Mutation by mutation: a nanobody against an archaeal KEOPS complex subunit

The target is a KEOPS complex subunit from Thermoplasmatales archaeon SG8-52-4, and the sequence may be one domain of it. KEOPS helps make a conserved tRNA modification. The binder is a 122-residue nanobody, and both chains are numbered sequentially from their first residue.

Target sequence: MKSFQNRWGEIMDFKCDIIIEFDTDEKVKNVKKSIEVDNFDFVTLKVIGKKLEAHIKAKSISSLLHTLDDYLACISIASNIVD

Starting binder sequence: QVQLQESGGGLVQAGGSLRLSCAASGRTDSIISIGWFRQAPGKEREFVAAVYWLTGRTYNADSVKGRFTISRDNAKNTVSLQMNSLKPEDTAVYYCAARAFGPGRGRRYSYWGQGTQVTVSS

The predicted pose of the binder on its target:
């Protein structure tokens, strides 16, 4: 198994884009604000209308799954708090 | 804030089994994941296993894969680590740790229990 260098500047082989649509523009903005303070390495967040786009890069499928679990858990909690 | 309390440690012969439990209290509605870590004397603390609240997905370190199973009790704020086929090298203090949502928490395990000793004799 070829190992990738564990540095931020090295090539990332896997990408995942996930889009979650909320009821209102204001909800999306509040959710994004509440979770972005957590410094999600390898995750880029964009708001487009009622949609929150997450663009995720990872060096392995296992790392991608871990990042997705982390992101979705935070989204779930934030969505319940910032109604 | 989250408080964690481990239980279930003890002395066991090689090849035996133990079940550790981690009881969570406080702001448990903010928990992202709970994990187990262990530290043997003179060694660095190492990751053992973790479970995510939302998905129930689990992650195990390679050294314990197939032998240890982490699980969450659906009716309680507890996480268990079932340890089978124990080896002397599994001897360590086992710590329960939690990652929780909130300002300034980062992506690190910020809440730790006091630890429970597991000793595996030959």

The site combines a helical face (Ser62 to Ile81) with a loop (Ile35 to Asp41). It mixes greasy residues, such as Ile77, Ala78 and Ile81, with acids: Glu36, Asp38, Asp41, Asp69 and Asp70. All structures and binding effects here come from a prediction model, not from a laboratory test. The starting binder could not be placed reliably on the target, so its contacts are unknown.

Trial 1 was p.Arg108Gln, in CDR3. What the old arginine touched could not be said. Here's what p.Arg108Gln does to this binder: it is predicted to keep affinity about the same. The running best stayed as it was. Gln108 showed no lasting contact with the target, which fits a swap that changed little.

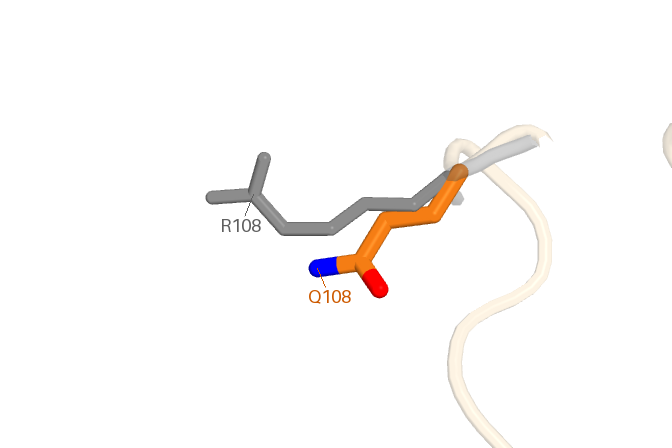
Close-up of p.Arg108Gln, with the old side chain in gray and the new one in orange; target residues would be blue, but none is close enough to be drawn. Only one of the repeated predictions is pictured each time, with dashes for its possible hydrogen bonds; the discussion ignores those that don't recur across predictions.

Trial 2 was p.Tyr52Glu/p.Tyr59Ser/p.Gly106Asn, two CDR2 mutations and one in CDR3, again with no trustworthy starting contacts. Here's my read on the trio: probably a loss in predicted affinity, so it was dropped. The new residues could not be placed reliably either. Putting a negative charge on a binder for an acidic site may have hurt, but the three changes were not separated.

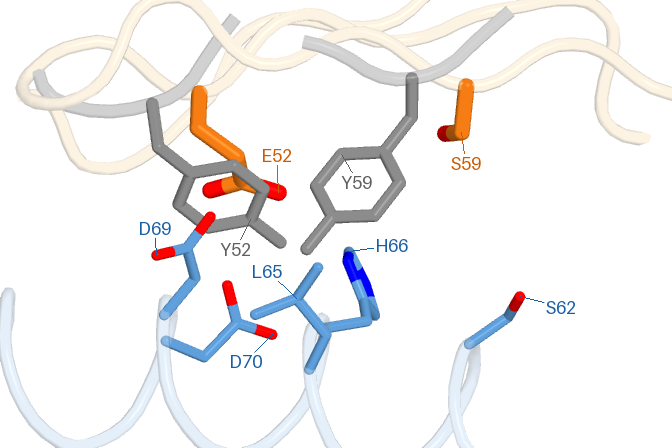
Close-up of p.Tyr52Glu and p.Tyr59Ser, with target residues Ser62, Leu65, His66, Asp69 and Asp70.

Trial 3 was p.Gly102Thr/p.Arg108Gln, both in CDR3, with the old contacts still unknown. Grafting the pair onto the running best was predicted to improve its grip on the target, and the result became the new running best. Since p.Arg108Gln alone had changed little, p.Gly102Thr probably mattered, alone or in combination. Neither new residue held a steady target contact, so the contacts don't explain the gain.

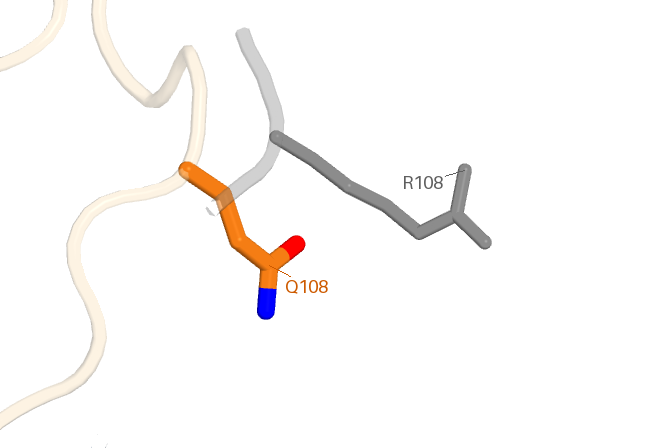
Close-up of p.Arg108Gln in the pair with p.Gly102Thr; no target residue is close enough to be drawn.

Trial 4 was p.Gly106Pro, at a CDR3 position where glycine only grazed the target's Asp38. The mutation is likely, relative to the running best, to be strongly beneficial for binding the target, as the model sees it. It was carried forward. Pro106 made light contact with the target's Val37 and Asp38, and the binder's Pro103 now rested against the target's Ile81. Proline is stiffer than glycine, so it may have steadied the loop.

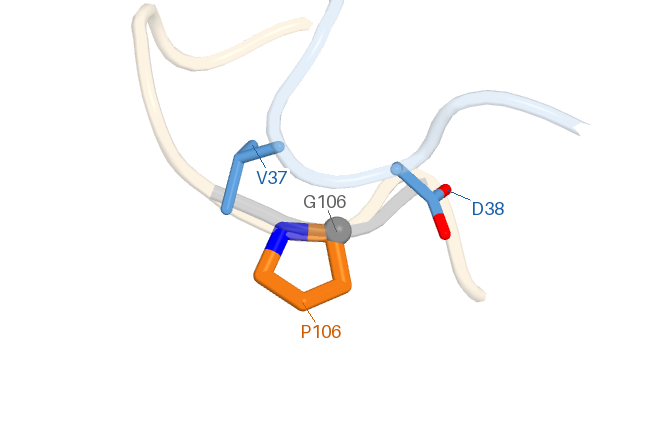
Close-up of p.Gly106Pro, with target residues Val37 and Asp38.

Trial 5 was p.Arg57Lys, in CDR2. Arg57 lay against the target's Leu65 and Asp69 and formed a salt bridge with Asp69. Here's what p.Arg57Lys does to this binder: it lowers predicted affinity by a large margin. The running best stood. Lys57 still touched Asp69, but the salt bridge was gone, as was the hydrogen bond from the binder's Thr55 to Asp69; Pro106 gained contact with the target's Asp38. Positive charge alone was apparently not enough here.

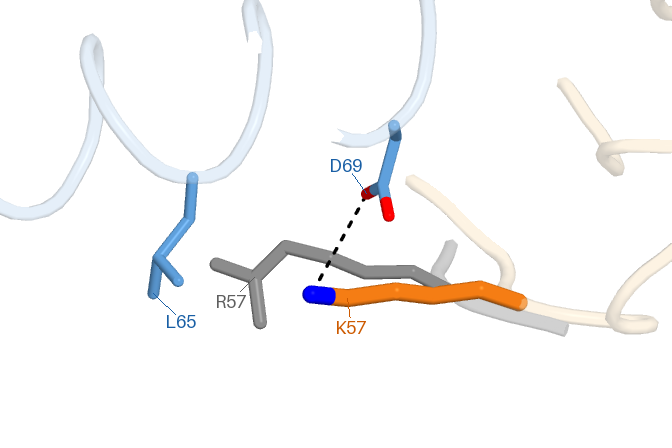
Close-up of p.Arg57Lys, with target residues Leu65 and Asp69.

Trial 6 was p.Ile32Glu/p.Leu54Ala, in CDR1 and CDR2. Ile32 sat against the target's Cys74, and Leu54 against its Leu72, Ala73 and Ser76. Here's my read on the pair: probably a large loss in predicted affinity, and it was not kept. The new residues had no reliable placement. Together the mutations gave up greasy surface and added a negative charge, though which one did the harm is unknown.

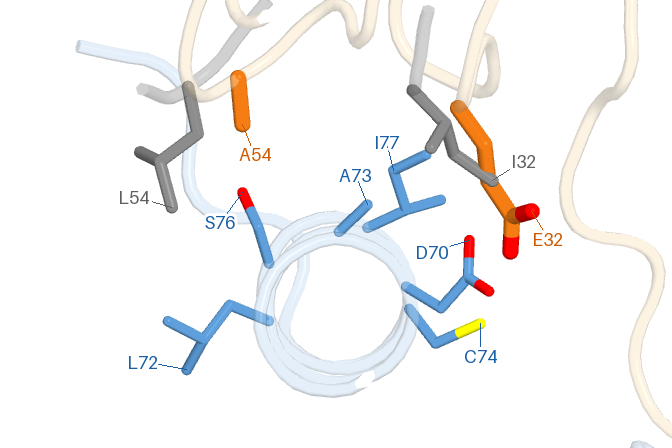
Close-up of p.Ile32Glu and p.Leu54Ala, with target residues Asp70, Leu72, Ala73, Cys74, Ser76 and Ile77.

Trial 7 was p.Arg99Tyr, in CDR3, where arginine formed a salt bridge with the target's Asp70. Grafting p.Arg99Tyr onto the running best was predicted to loosen its grip on the target badly, so it was set aside. Tyr99 kept a hydrogen bond and close contact with Asp70. Elsewhere, Ile32 touched the target's Ala73, Arg107 reached the backbone of its Asn39, and Pro103 lost Ile81. The likely cost was the positive charge, which tyrosine lacks.

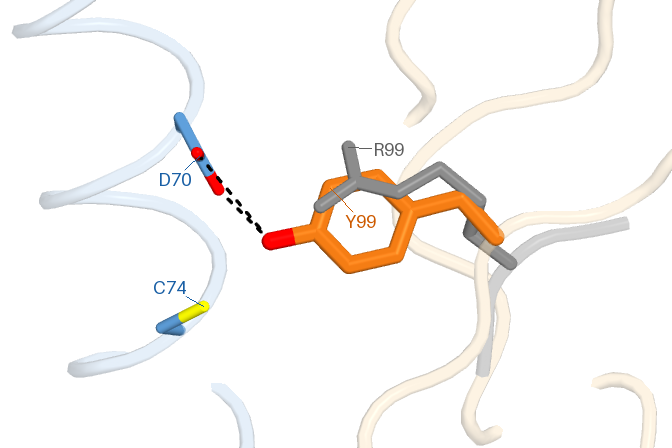
Close-up of p.Arg99Tyr, with target residues Asp70 and Cys74.

Trial 8 was p.Tyr52His/p.Arg105Tyr, in CDR2 and CDR3. Tyr52 hydrogen-bonded to the target's His66 and lay against His66, Asp69 and Asp70; Arg105 only brushed its Ser34 and Val37. The pair is likely, relative to the running best, to be detrimental to binding the target, by prediction. It was not adopted. His52 hydrogen-bonded to the backbone of Asp69 but lost His66 and Asp70, while Tyr105 touched as lightly as before. Arg57 also lost its packing against Asp69. Less contact around position 52 may explain the loss.

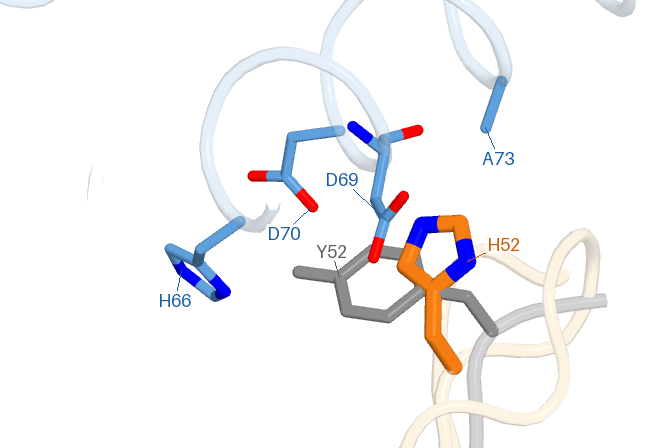
Close-up of p.Tyr52His, with target residues His66, Asp69, Asp70 and Ala73.

Trial 9 was p.Arg57Ser/p.Gln108Ala/p.Ser110Asp. Arg57 had its salt bridge with the target's Asp69 and contact with Leu65; Gln108 and Ser110 touched nothing steadily. Here's what the trio does to this binder: it lowers predicted affinity. The running best held. Ser57 kept a hydrogen bond to Asp69, and the other two still made no lasting contact. Serine is short and uncharged, a plausible cause, but the changes came together.

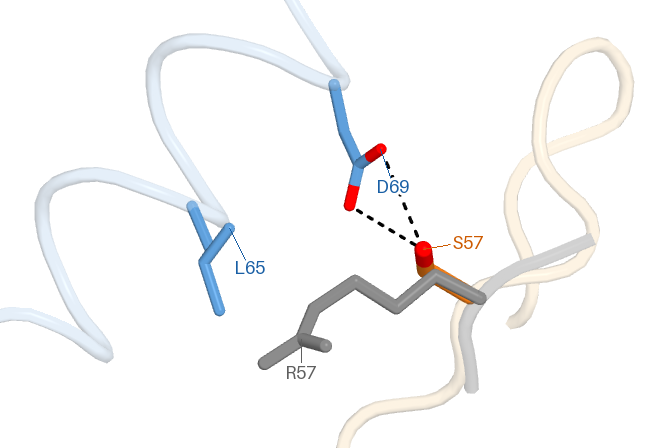
Close-up of p.Arg57Ser, with target residues Leu65 and Asp69.

Trial 10 was p.Tyr52Ile/p.Tyr59Phe/p.Arg105Asn. Tyr52 had the contacts described above, Tyr59 lay against the target's His66 and hydrogen-bonded to Asp69, and Arg105 grazed Ser34 and Val37. Here's my read on this trio: probably a large loss in predicted affinity, so it was dropped. No new contacts could be read. Both tyrosine replacements lack a hydroxyl for hydrogen bonding, which may have contributed.

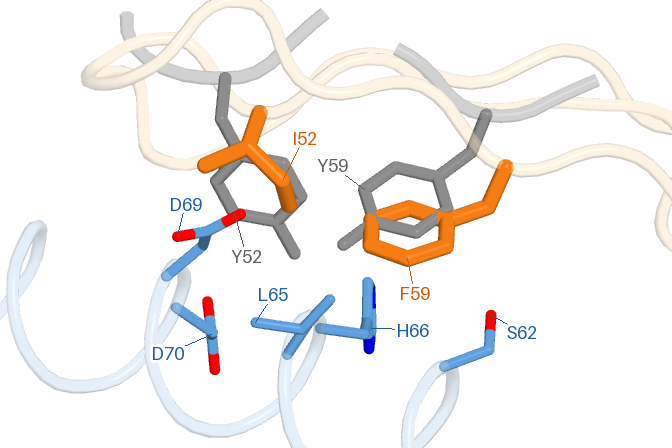
Close-up of p.Tyr52Ile and p.Tyr59Phe, with target residues Ser62, Leu65, His66, Asp69 and Asp70.

Trial 11 was p.Arg57Gly, testing the Asp69 salt bridge and Leu65 contact on their own. Grafting p.Arg57Gly onto the running best was predicted to loosen its grip on the target, and it was not kept. Gly57 scarcely met Asp69. Tyr52 gained a hydrogen bond to the target's Asp70, while Pro103 lost Ile81. Losing the whole side chain is the likely cause, although the contacts don't explain why lysine fared even worse.

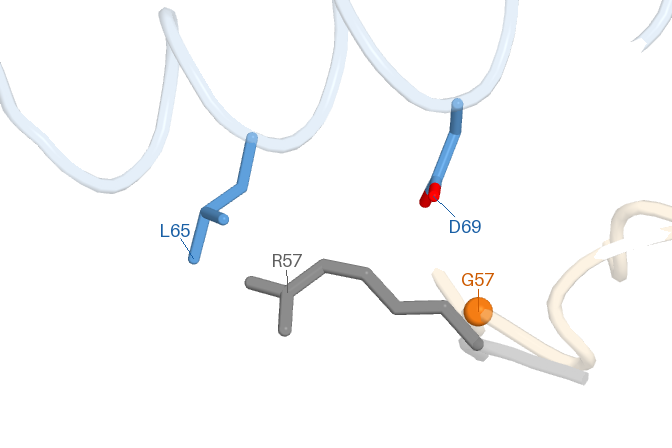
Close-up of p.Arg57Gly, with target residues Leu65 and Asp69.

Trial 12 was p.Arg57Met/p.Phe101Tyr/p.Pro106Arg. Besides Arg57's contacts, Phe101 nestled among the target's Ser34, Ile35, Cys74, Ile77, Ala78 and Ile81, and Pro106 skimmed Val37 and Asp38. The trio is likely, relative to the running best, to be highly detrimental to binding the target, in the model's view. It was rejected, with no reliable new contacts. Methionine cannot pair with Asp69, and tyrosine puts a polar group in a greasy spot; either could matter.

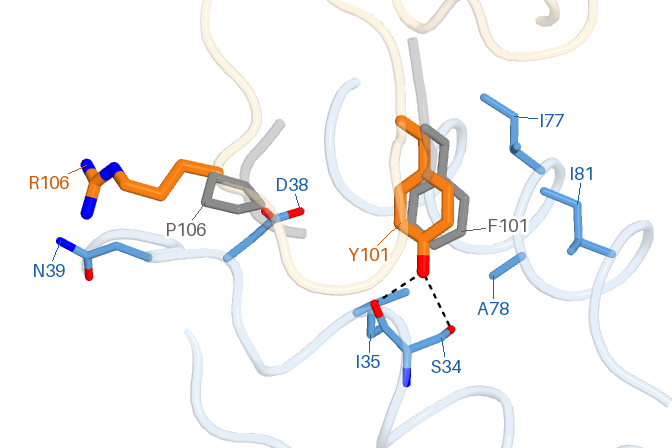
Close-up of p.Phe101Tyr and p.Pro106Arg, with target residues Ser34, Ile35, Asp38, Asn39, Ile77, Ala78 and Ile81.

Trial 13 was p.Arg27Phe/p.Thr55Pro, in CDR1 and CDR2. Arg27 just reached the target's Ile81, while Thr55 hydrogen-bonded to and lay against Asp69. Here's what the pair does to this binder: it lowers predicted affinity. The running best remained. Phe27 had no steady contact; Pro55 still touched Asp69 but without the hydrogen bond, a possible reason for the loss.

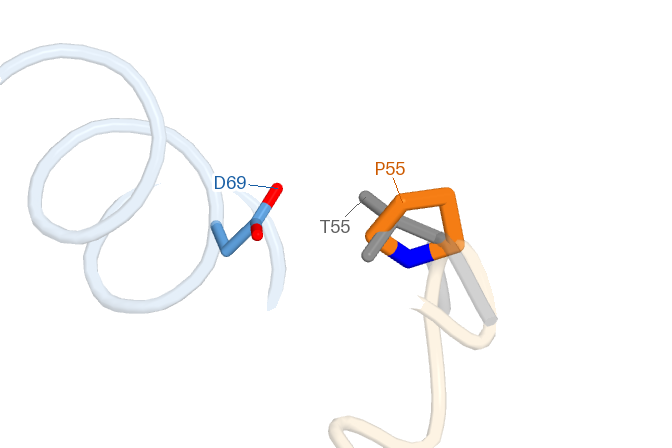
Close-up of p.Thr55Pro, with target residue Asp69.

Trial 14 was p.Tyr52Glu/p.Arg99Gly. Tyr52 contacted the target's His66, Asp69 and Asp70, and Arg99 held its salt bridge with Asp70. Here's my read on the pair: probably a large loss in predicted affinity, and it went no further. No reliable contacts remained to read. The pair removed a positive charge and added a negative one near two aspartates, so repulsion is a fair guess.

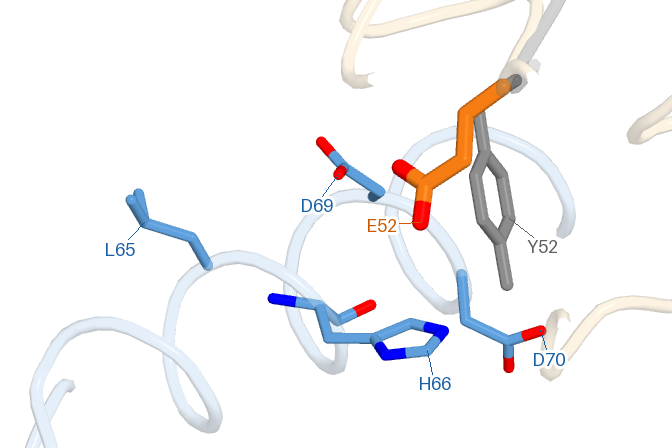
Close-up of p.Tyr52Glu, laid onto the earlier design's pose, with target residues Leu65, His66, Asp69 and Asp70.

Trial 15 was p.Asp29Gln/p.Tyr52Asp/p.Gly104Arg. Asp29 brushed the target's Ile77, Tyr52 had its usual contacts, and Gly104 shared a backbone-to-backbone hydrogen bond with Ser34. Grafting the trio onto the running best was predicted to loosen its grip on the target severely, so it was discarded. The new residues could not be placed with confidence. An acid at position 52 again faced the target's aspartates, but its share of the loss is unproven.

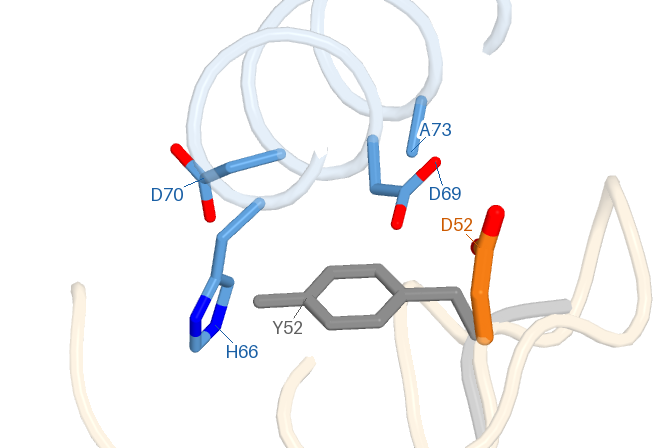
Close-up of p.Tyr52Asp, laid onto the earlier design's pose, with target residues His66, Asp69, Asp70 and Ala73.

Trial 16 was p.Ser30Leu/p.Tyr52Asn/p.Arg107Leu. Ser30 grazed the target's Ile77, and Tyr52 was as before. Arg107 formed salt bridges with Asp38 and Asp70, touched Cys74, and hydrogen-bonded to the Ile35 backbone. The trio is likely, relative to the running best, to be beneficial for binding the target, according to the model, and it became the new running best. Asn52 hydrogen-bonded to Asp70 and the Asp69 backbone. Leu107 met Tyr71 and Cys74, with a backbone-to-backbone hydrogen bond to Glu36, and Leu30 lightly touched Ile77 and Ile81. Binder residues Ile32 and Ser33 gained contact with Asp70, and Phe47 with His66, while Leu54 and Phe101 lost some. Leucine's greasy fit may have offset the lost charge, but no single mutation can be credited.

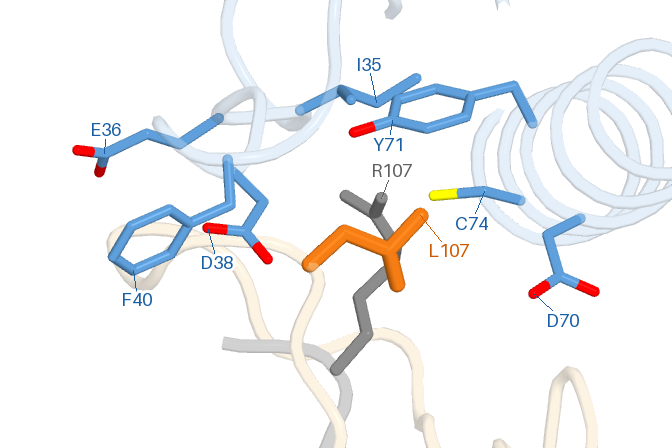
Close-up of p.Arg107Leu, with target residues Ile35, Glu36, Asp38, Phe40, Asp70, Tyr71 and Cys74.

That was the last trial, and its design is the overall best, predicted to be far better than the start, with moderate confidence in its interface.

Final binder sequence: QVQLQESGGGLVQAGGSLRLSCAASGRTDLIISIGWFRQAPGKEREFVAAVNWLTGRTYNADSVKGRFTISRDNAKNTVSLQMNSLKPEDTAVYYCAARAFTPGRPLQYSYWGQGTQVTVSS

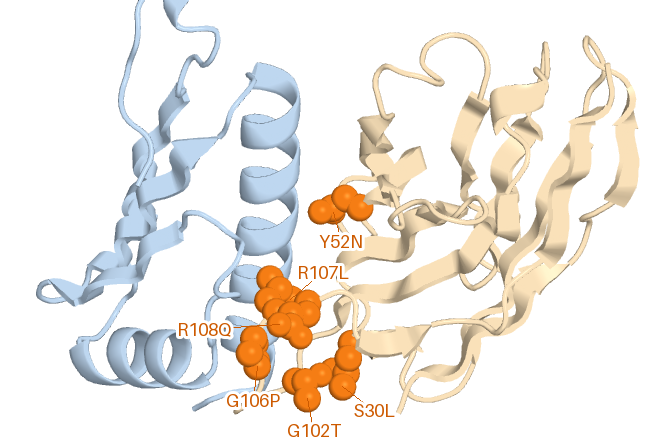
The whole final complex, with the target in pale blue, the binder in pale orange, and the side chains that differ from the start as orange spheres.

What does this target want from a binder? The predictions favor arginine at 57, facing Asp69: lysine and glycine each lost alone, and serine and methionine lost in company. They also favor arginine at 99, which in the final model pairs with Asp38, Asp41 and Asp70. Not every arginine is needed, since leucine at 107 belonged to a winning trio.

Position 52 seems to suit an uncharged side chain that can hydrogen-bond near Asp69 and Asp70. Asparagine came with a gain, while glutamate, aspartate, isoleucine and histidine came with losses, always alongside other mutations. Tyrosine at 59 and threonine at 55 also appear worth keeping for their hydrogen bonds to Asp69.

Greasy side chains look right at 32 and 54, near Ala73 and Cys74, and phenylalanine at 101, against Ile77, Ala78 and Ile81, though none was tested alone. Proline at 106 has the clearest support of the CDR3 changes; threonine at 102 probably helps, for reasons the contacts don't show. Above all, the predictions advise against adding acids beside Asp69 and Asp70, or giving up the arginines that answer them at 57 and 99.